Q: How can a nanobody grip a site where greasy and aromatic side chains lie among polar loops and charges?

A: It has to cover the nonpolar surface while finding partners for the polar groups it buries. The target here is a yeast cell wall synthesis Kre9/Knh1-like N-terminal domain-containing protein from Agaricales. However plausible they seem, all the structures and binding effects are predictions, not measurements.

Q: The target sequence is: MLTLASPLTLASAVTLHPPFNTHVGGAADVTWVNSPADPPSWNLFLMNISTSFDLKANFGVIDPRAQTVKVTIPSYLRPSDDYVLYATNVSNWDQVLGSSGRFTILP

The starting nanobody is: QVQLQESGGGLVQPGGSLRLSCAASGSISSFSIMGWYRQAPGKQRELVAAILPGGLETYADSVKGRFTISRDNAKNTVYLQMNSLKPEDTAVYYCTARRLSRRLEYWGQGTQVTVSS

The two are predicted to dock like this:
Amino acid sequence: MLTLASPLTLASAVTLHPPFNTHVGGAADVTWVNSPADPPSWNLFLMNISTSFDLKANFGVIDPRAQTVKVTIPSYLRPSDDYVLYATNVSNWDQVLGSSGRFTILP
Amino acid sequence: QVQLQESGGGLVQPGGSLRLSCAASGSISSFSIMGWYRQAPGKQRELVAAILPGGLETYADSVKGRFTISRDNAKNTVYLQMNSLKPEDTAVYYCTARRLSRRLEYWGQGTQVTVSS
């Protein structure tokens, strides 16, 4: 019975794909898969996870039904292999709904 | 309010192993990033390892392949398994917990690890 186990991570159902061919200052197409239980919108963040775990960009509130959004990668970022996208609850950014896994941003 | 307490430090010979534990006194479910930093005498504090949302792990280059971080949310505990220890690993090790969107960080008091023959 589920009452004996911690809630499984069933609430986190947004799967963000790492964007292809991503460059500093360039456009990137972000795509995802979500489930019927996902909220009607969520917030999209870019983070570097190498040392300070700083949020590097806030791409704002996303309509998940579109299953894609085009974003601009900030021109001030350093190229790195340690970038991740996070989908979070719009009212509580610490409630993570999904992530992209690690990906590279090129010069 | 969360309090973090490290344990498992001590004196070990080069090539030895230690397992550090970090017990939290409160719920850590709202802290998305948990990890370990270390500070050697005369040096700046540096990241050792962290666990991030999505099961992502990051390691300092100097410890990759030797150290393994893990997290047990049911026990409110984070672990650092340190293998193949070197004198350069001598430092005070600090457990940390922080939120994803804010820079509010909690730090333990630290535990000394000394690698010496």

Numbering runs sequentially along each chain, without an antibody scheme, and mutations are always in the binder. What do p.Ile33Ser and p.Gly55Asn do?

A: Predicted affinity rises sharply, and this mutant becomes the parent. In CDR1, Ser33 keeps isoleucine's contact with target Phe53 and adds packing and a hydrogen bond to target Tyr86. Asn55, in CDR2, finds no lasting partner. The new bond is a likely contributor, though the pose also shifts.

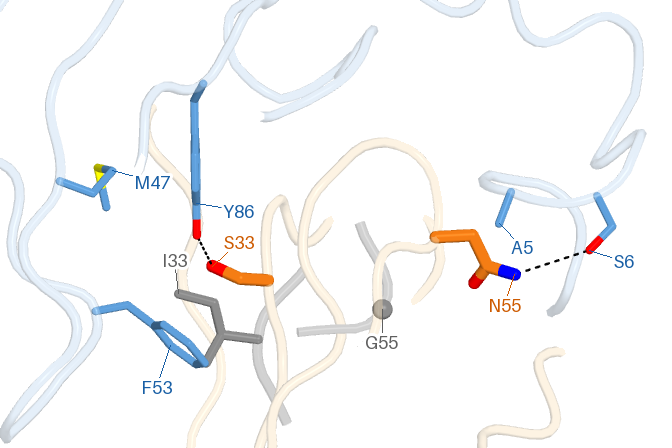
Mutations p.Ile33Ser and p.Gly55Asn near target Phe53 and Tyr86, with old side chains gray, new ones orange and target residues blue. Throughout, dashed lines are the polar contacts of just the one model drawn; only those that persist from model to model count as bonds in the text.

Q: What about p.Ser33Ala with p.Tyr59Leu?

A: The calculation disfavors them. Ala33 still meets target Phe53 but has no hydroxyl for target Tyr86, which may explain the loss. Binder position 59 keeps its backbone bond to target Arg102.

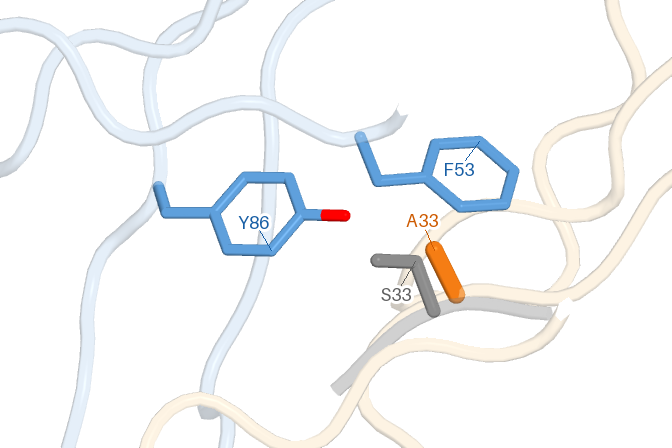
Mutation p.Ser33Ala beside target Phe53 and Tyr86.

Q: And p.Ser29Gly with p.Leu100Trp?

A: They are predicted to be very harmful, and no reliable pose emerges. Binder Ser29 has no stable contact to lose, whereas Leu100, in CDR3, rests against target Phe45 and Met47. Tryptophan may be too bulky there.

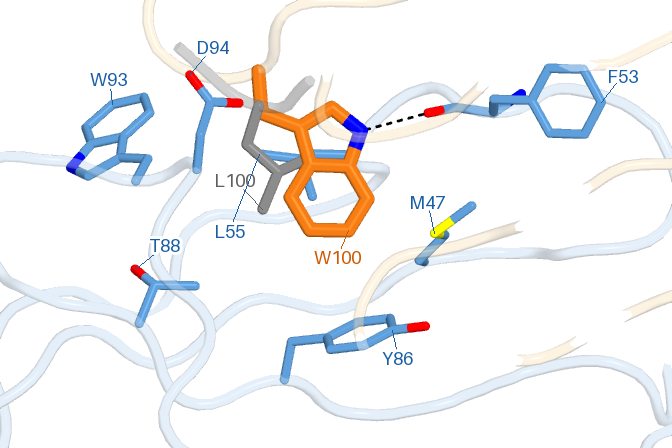
Mutation p.Leu100Trp among target Met47, Tyr86 and Trp93.

Q: How do p.Ile28Gln and p.Gly54Val fare?

A: Predicted affinity falls steeply. Binder position 28 stays off the interface. Gly54 only grazes target Gly98; valine reaches target Leu97, but the neighboring Pro53 loses a backbone bond to target Ser99. A side chain may distort this part of CDR2.

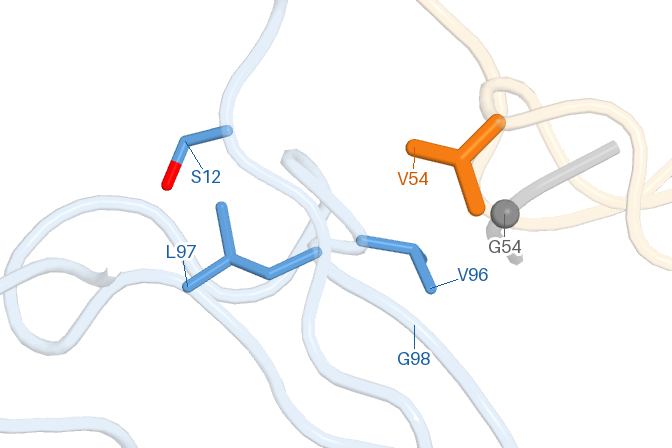
Mutation p.Gly54Val near target Val96, Leu97 and Gly98.

Q: What happens with p.Leu100Phe and p.Ser101His?

A: These are strongly disfavored by the calculation. Phe100 adds contacts with target Thr88 and Trp93, but His101 gives up both of serine's hydrogen bonds to target Asp94, and the pose moves. Extra packing apparently cannot compensate.

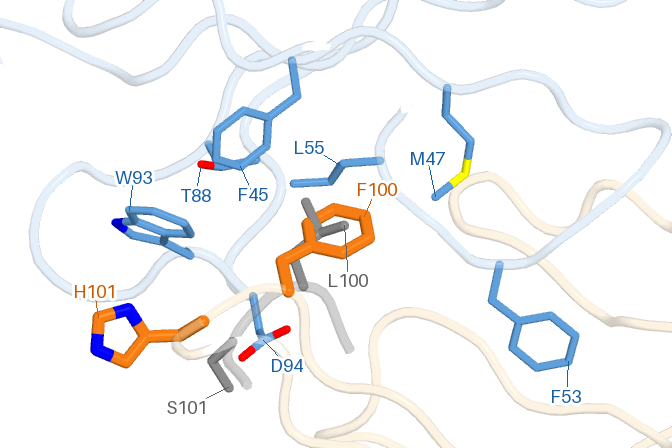
Mutations p.Leu100Phe and p.Ser101His near target Phe45, Trp93 and Asp94.

Q: Suppose the mutations are p.Gly54Leu and p.Arg99Leu?

A: Predicted affinity drops a long way. Leu54 presses on target Val96 and Gly98, while Leu99 largely loses arginine's contact with target Asp94. The binder repositions and its Ser33 loses the bond to target Tyr86, perhaps through crowding at position 54.

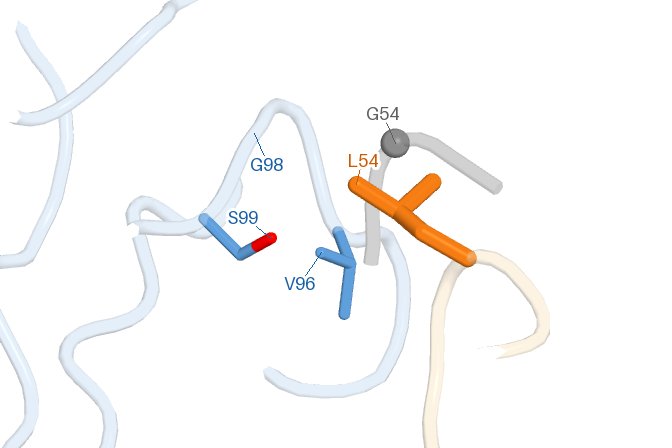
Mutation p.Gly54Leu beside target Val96, Gly98 and Ser99.

Q: What of p.Ser29Ala with p.Leu52Asn?

A: The pair is predicted to be harmful. Binder Leu52 covers target Ile49, Val84 and Tyr86. Asparagine, in a shifted pose, keeps only the last of these, adding target Phe53 and a bond to target Ser99. An amide probably suits that greasy patch less well. Ala29 merely brushes target Asp94.

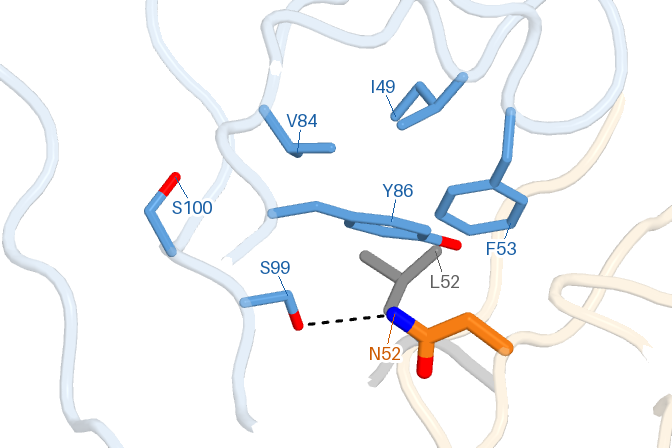
Mutation p.Leu52Asn near target Ile49, Val84, Tyr86 and Ser99.

Q: And p.Met34Leu with p.Pro53Ser?

A: The calculation favors this mutant, making it the parent. Binder Pro53 lies against target Tyr86 and residues 96, 98 and 99. With the pose adjusted, serine instead hydrogen-bonds to the backbone of target Asp94 and Val96, which proline's side chain cannot do. Leu34, like methionine, hardly reaches target Phe53, so serine seems the likelier cause.

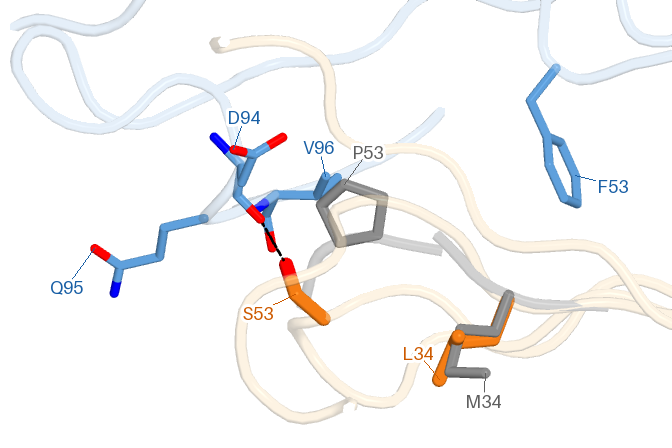
Mutations p.Pro53Ser and p.Met34Leu near target Phe53, Asp94 and Val96, with the old binder overlaid on the new pose.

Q: What follows from p.Ser53Tyr and p.Leu100Val?

A: There is a large fall in predicted affinity. Tyr53 spreads over target Tyr86 and residues 96 to 98, but loses serine's two bonds. The shorter Val100 lets go of target Met47, Leu55 and Tyr86, and the pose changes. Either mutation could be responsible.

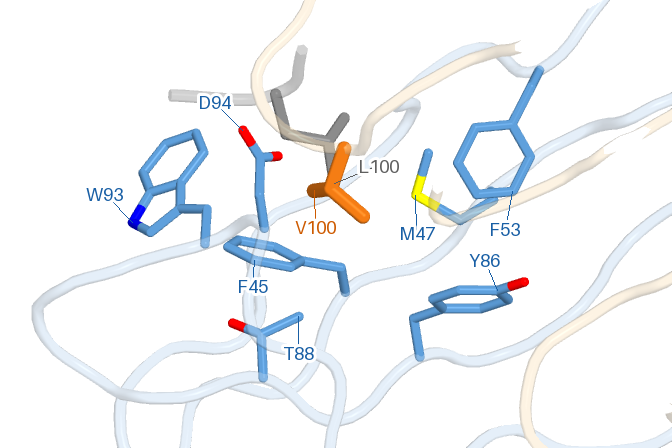
Mutation p.Leu100Val among target Phe45, Met47, Tyr86 and Trp93.

Q: How about p.Ser30Glu and p.Thr96Asn?

A: They are predicted to be harmless but no real help, so the parent stays. Glu30 remains at the fringe of target Asp94, and Asn96 leans on target Phe53 as threonine does.

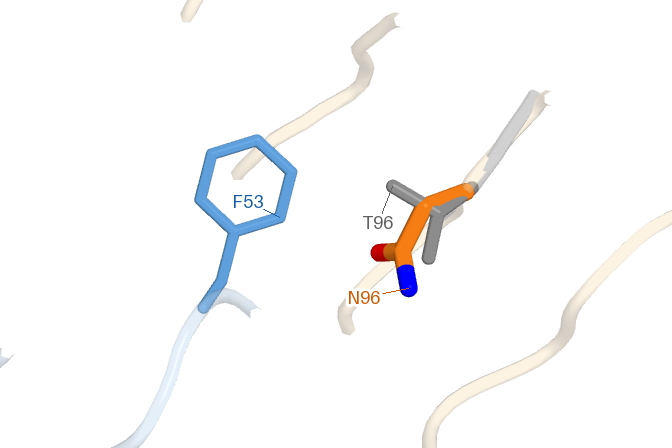
Mutation p.Thr96Asn beside target Phe53.

Q: What do p.Ser32Gly and p.Arg99Leu do?

A: Predicted affinity falls. Gly32 loses most of serine's contact with target Asp94. Leu99 still touches that aspartate, but removing a positive charge beside it may be costly.

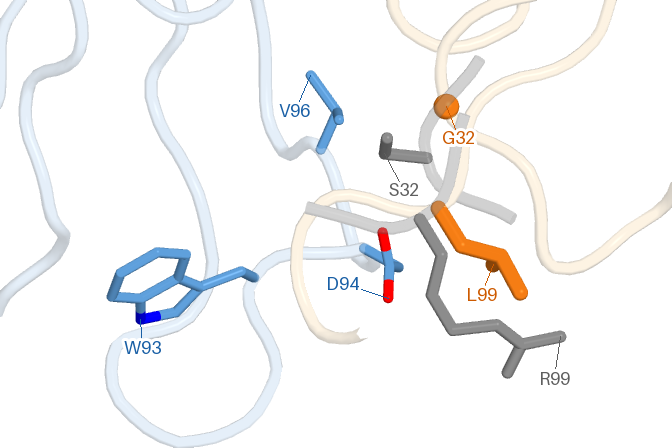
Mutations p.Ser32Gly and p.Arg99Leu near target Trp93, Asp94 and Val96.

Q: And p.Leu34Val with p.Ser53Met?

A: The calculation disfavors them heavily. Binder position 34 stays marginal. Met53 trades serine's bonds for packing on target Tyr86, Thr88, Asp94 and Val96. As with tyrosine, bulk seems a poor substitute for the small hydroxyl.

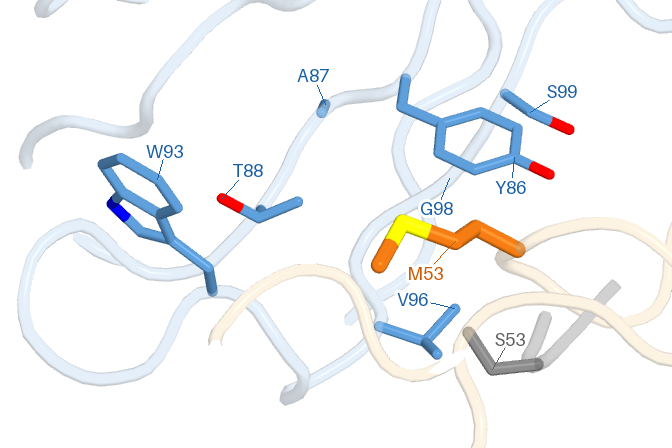
Mutation p.Ser53Met near target Tyr86, Thr88 and Val96, with the old binder overlaid on the new pose.

Q: What about p.Leu100Phe with p.Arg103Phe?

A: This combination is predicted to be harmful. Phe100 keeps leucine's partners and adds target Thr88 and Val96, while Phe103 just skims target Leu55. Binder residues 32, 47 and 52 each lose a contact, but the contacts offer no clear explanation.

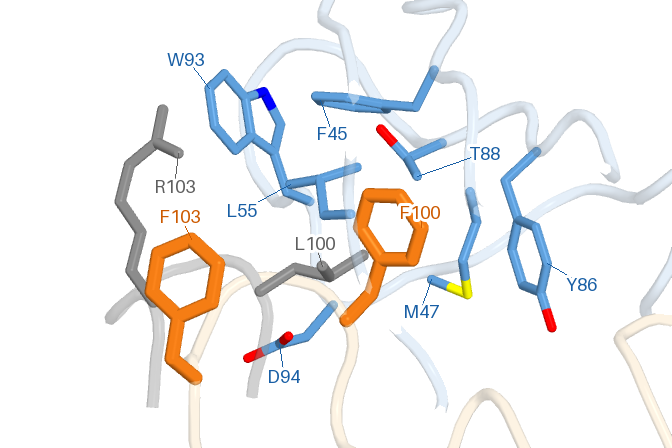
Mutations p.Leu100Phe and p.Arg103Phe near target Phe45, Leu55 and Trp93.

Q: How do p.Leu100Met and p.Ser101Asn compare with the parent?

A: Predicted affinity is lower. Met100 touches the same residues as leucine. Asn101 keeps the backbone bond to target Asp94 but loses the side-chain one, which suggests that serine's hydroxyl matters.

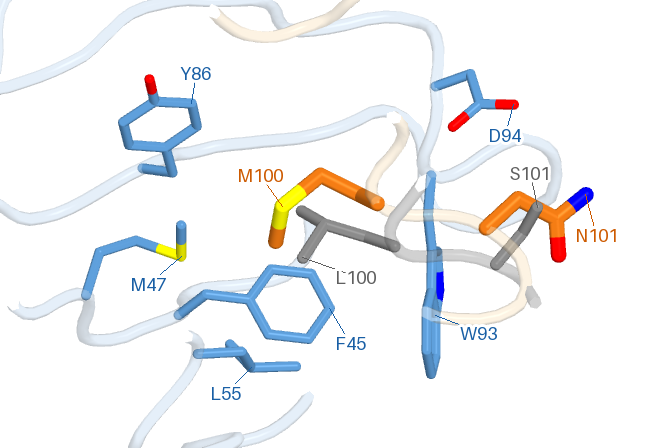
Mutations p.Leu100Met and p.Ser101Asn near target Met47, Trp93 and Asp94.

Q: What happens with p.Thr58Ile and p.Arg98Leu?

A: They are predicted to be helpful, and the mutant becomes the parent. Binder Thr58 has no lasting contact, whereas isoleucine reaches target Ile49, Val84 and Arg102. Leu98 still packs against target Phe53, and arginine's bond to that residue's backbone passes to binder Glu105. Both mutations put hydrocarbon against nonpolar surface, and either may contribute.

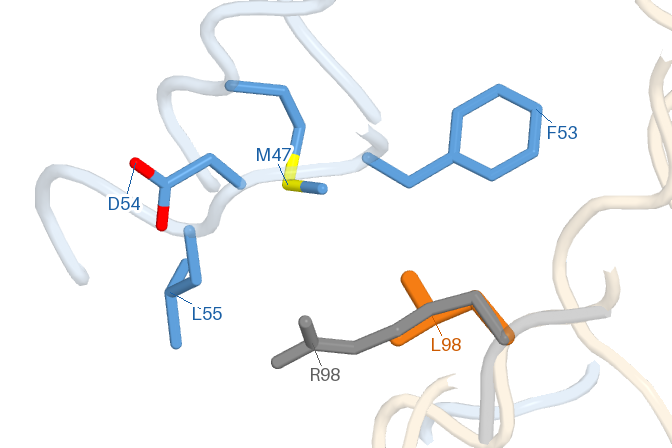
Mutation p.Arg98Leu near target Phe53, Asp54 and Leu55.

Q: And p.Ser33Ile with p.Arg103Leu?

A: Predicted affinity falls sharply. Leu103 gains packing on target Leu55, but Ile33 cannot hydrogen-bond to target Tyr86. Together with the alanine mutant, this points toward a need for the hydroxyl.

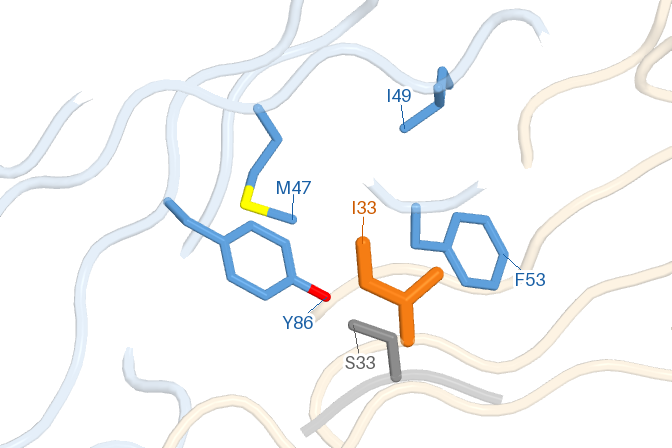
Mutation p.Ser33Ile beside target Phe53 and Tyr86.

Q: What of p.Gly35Ser and p.Leu100Lys?

A: The calculation strongly disfavors them and yields no trustworthy pose. Lysine would bring a charge to where Leu100 meets target Phe45, Leu55 and Trp93, a plausible cause. Ser35 also adds bulk close to target Phe53.

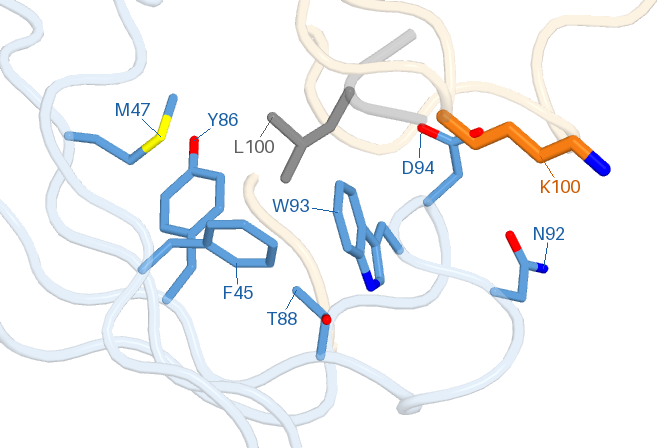
Mutation p.Leu100Lys near target Phe45, Tyr86 and Trp93, with the mutant overlaid on the parent's pose.

Q: How do p.Ile58Leu and p.Ser101Pro fare?

A: Both together are predicted to be harmful. Leu58 loses most of isoleucine's packing on target Ile49, Val84 and Arg102. Pro101 touches target Trp93 but, lacking a hydroxyl and a backbone NH, forfeits both bonds to target Asp94.

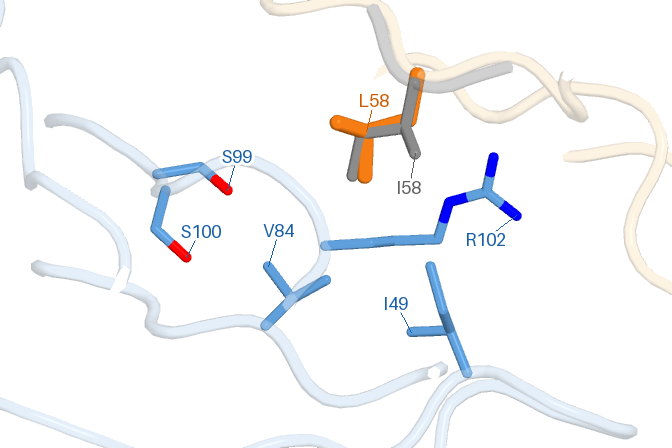
Mutation p.Ile58Leu near target Ile49, Val84 and Arg102.

Q: Which design comes out best?

A: The one carrying p.Ile33Ser, p.Met34Leu, p.Pro53Ser, p.Gly55Asn, p.Thr58Ile and p.Arg98Leu. Its interface is modelled with confidence, and its predicted affinity is far above the starting nanobody's.

Its sequence is: QVQLQESGGGLVQPGGSLRLSCAASGSISSFSSLGWYRQAPGKQRELVAAILSGNLEIYADSVKGRFTISRDNAKNTVYLQMNSLKPEDTAVYYCTALRLSRRLEYWGQGTQVTVSS

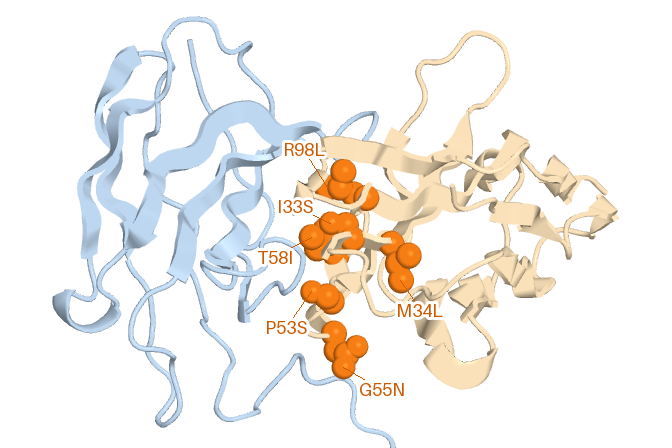
The whole final complex, with the target pale blue, the binder pale orange and the side chains that differ from the start as orange spheres.

Q: So what does this target want from a binder?

A: Since the mutations come in pairs, individual roles are inferred. The predictions favor three small hydroxyls on the binder: Ser33 for target Tyr86, Ser53 for the backbone of target Asp94 and Val96, and Ser101 for target Asp94.

They also favor medium-sized aliphatic side chains: Leu52 on target Tyr86 and Val96, Ile58 on target Ile49 and Val84, Leu98 on target Phe53, and Leu100 against target Phe45, Leu55 and Trp93. The binder's framework helps too, with Tyr37 against the target loop from Ile49 to Phe53 and Asp61 pairing with target Arg102.

The predictions argue against bulk at binder positions 53 and 54, losing those serine bonds, and swapping Arg99 for leucine. Every mutant that replaces Leu100 is disfavored, even when the new side chain touches more of the target.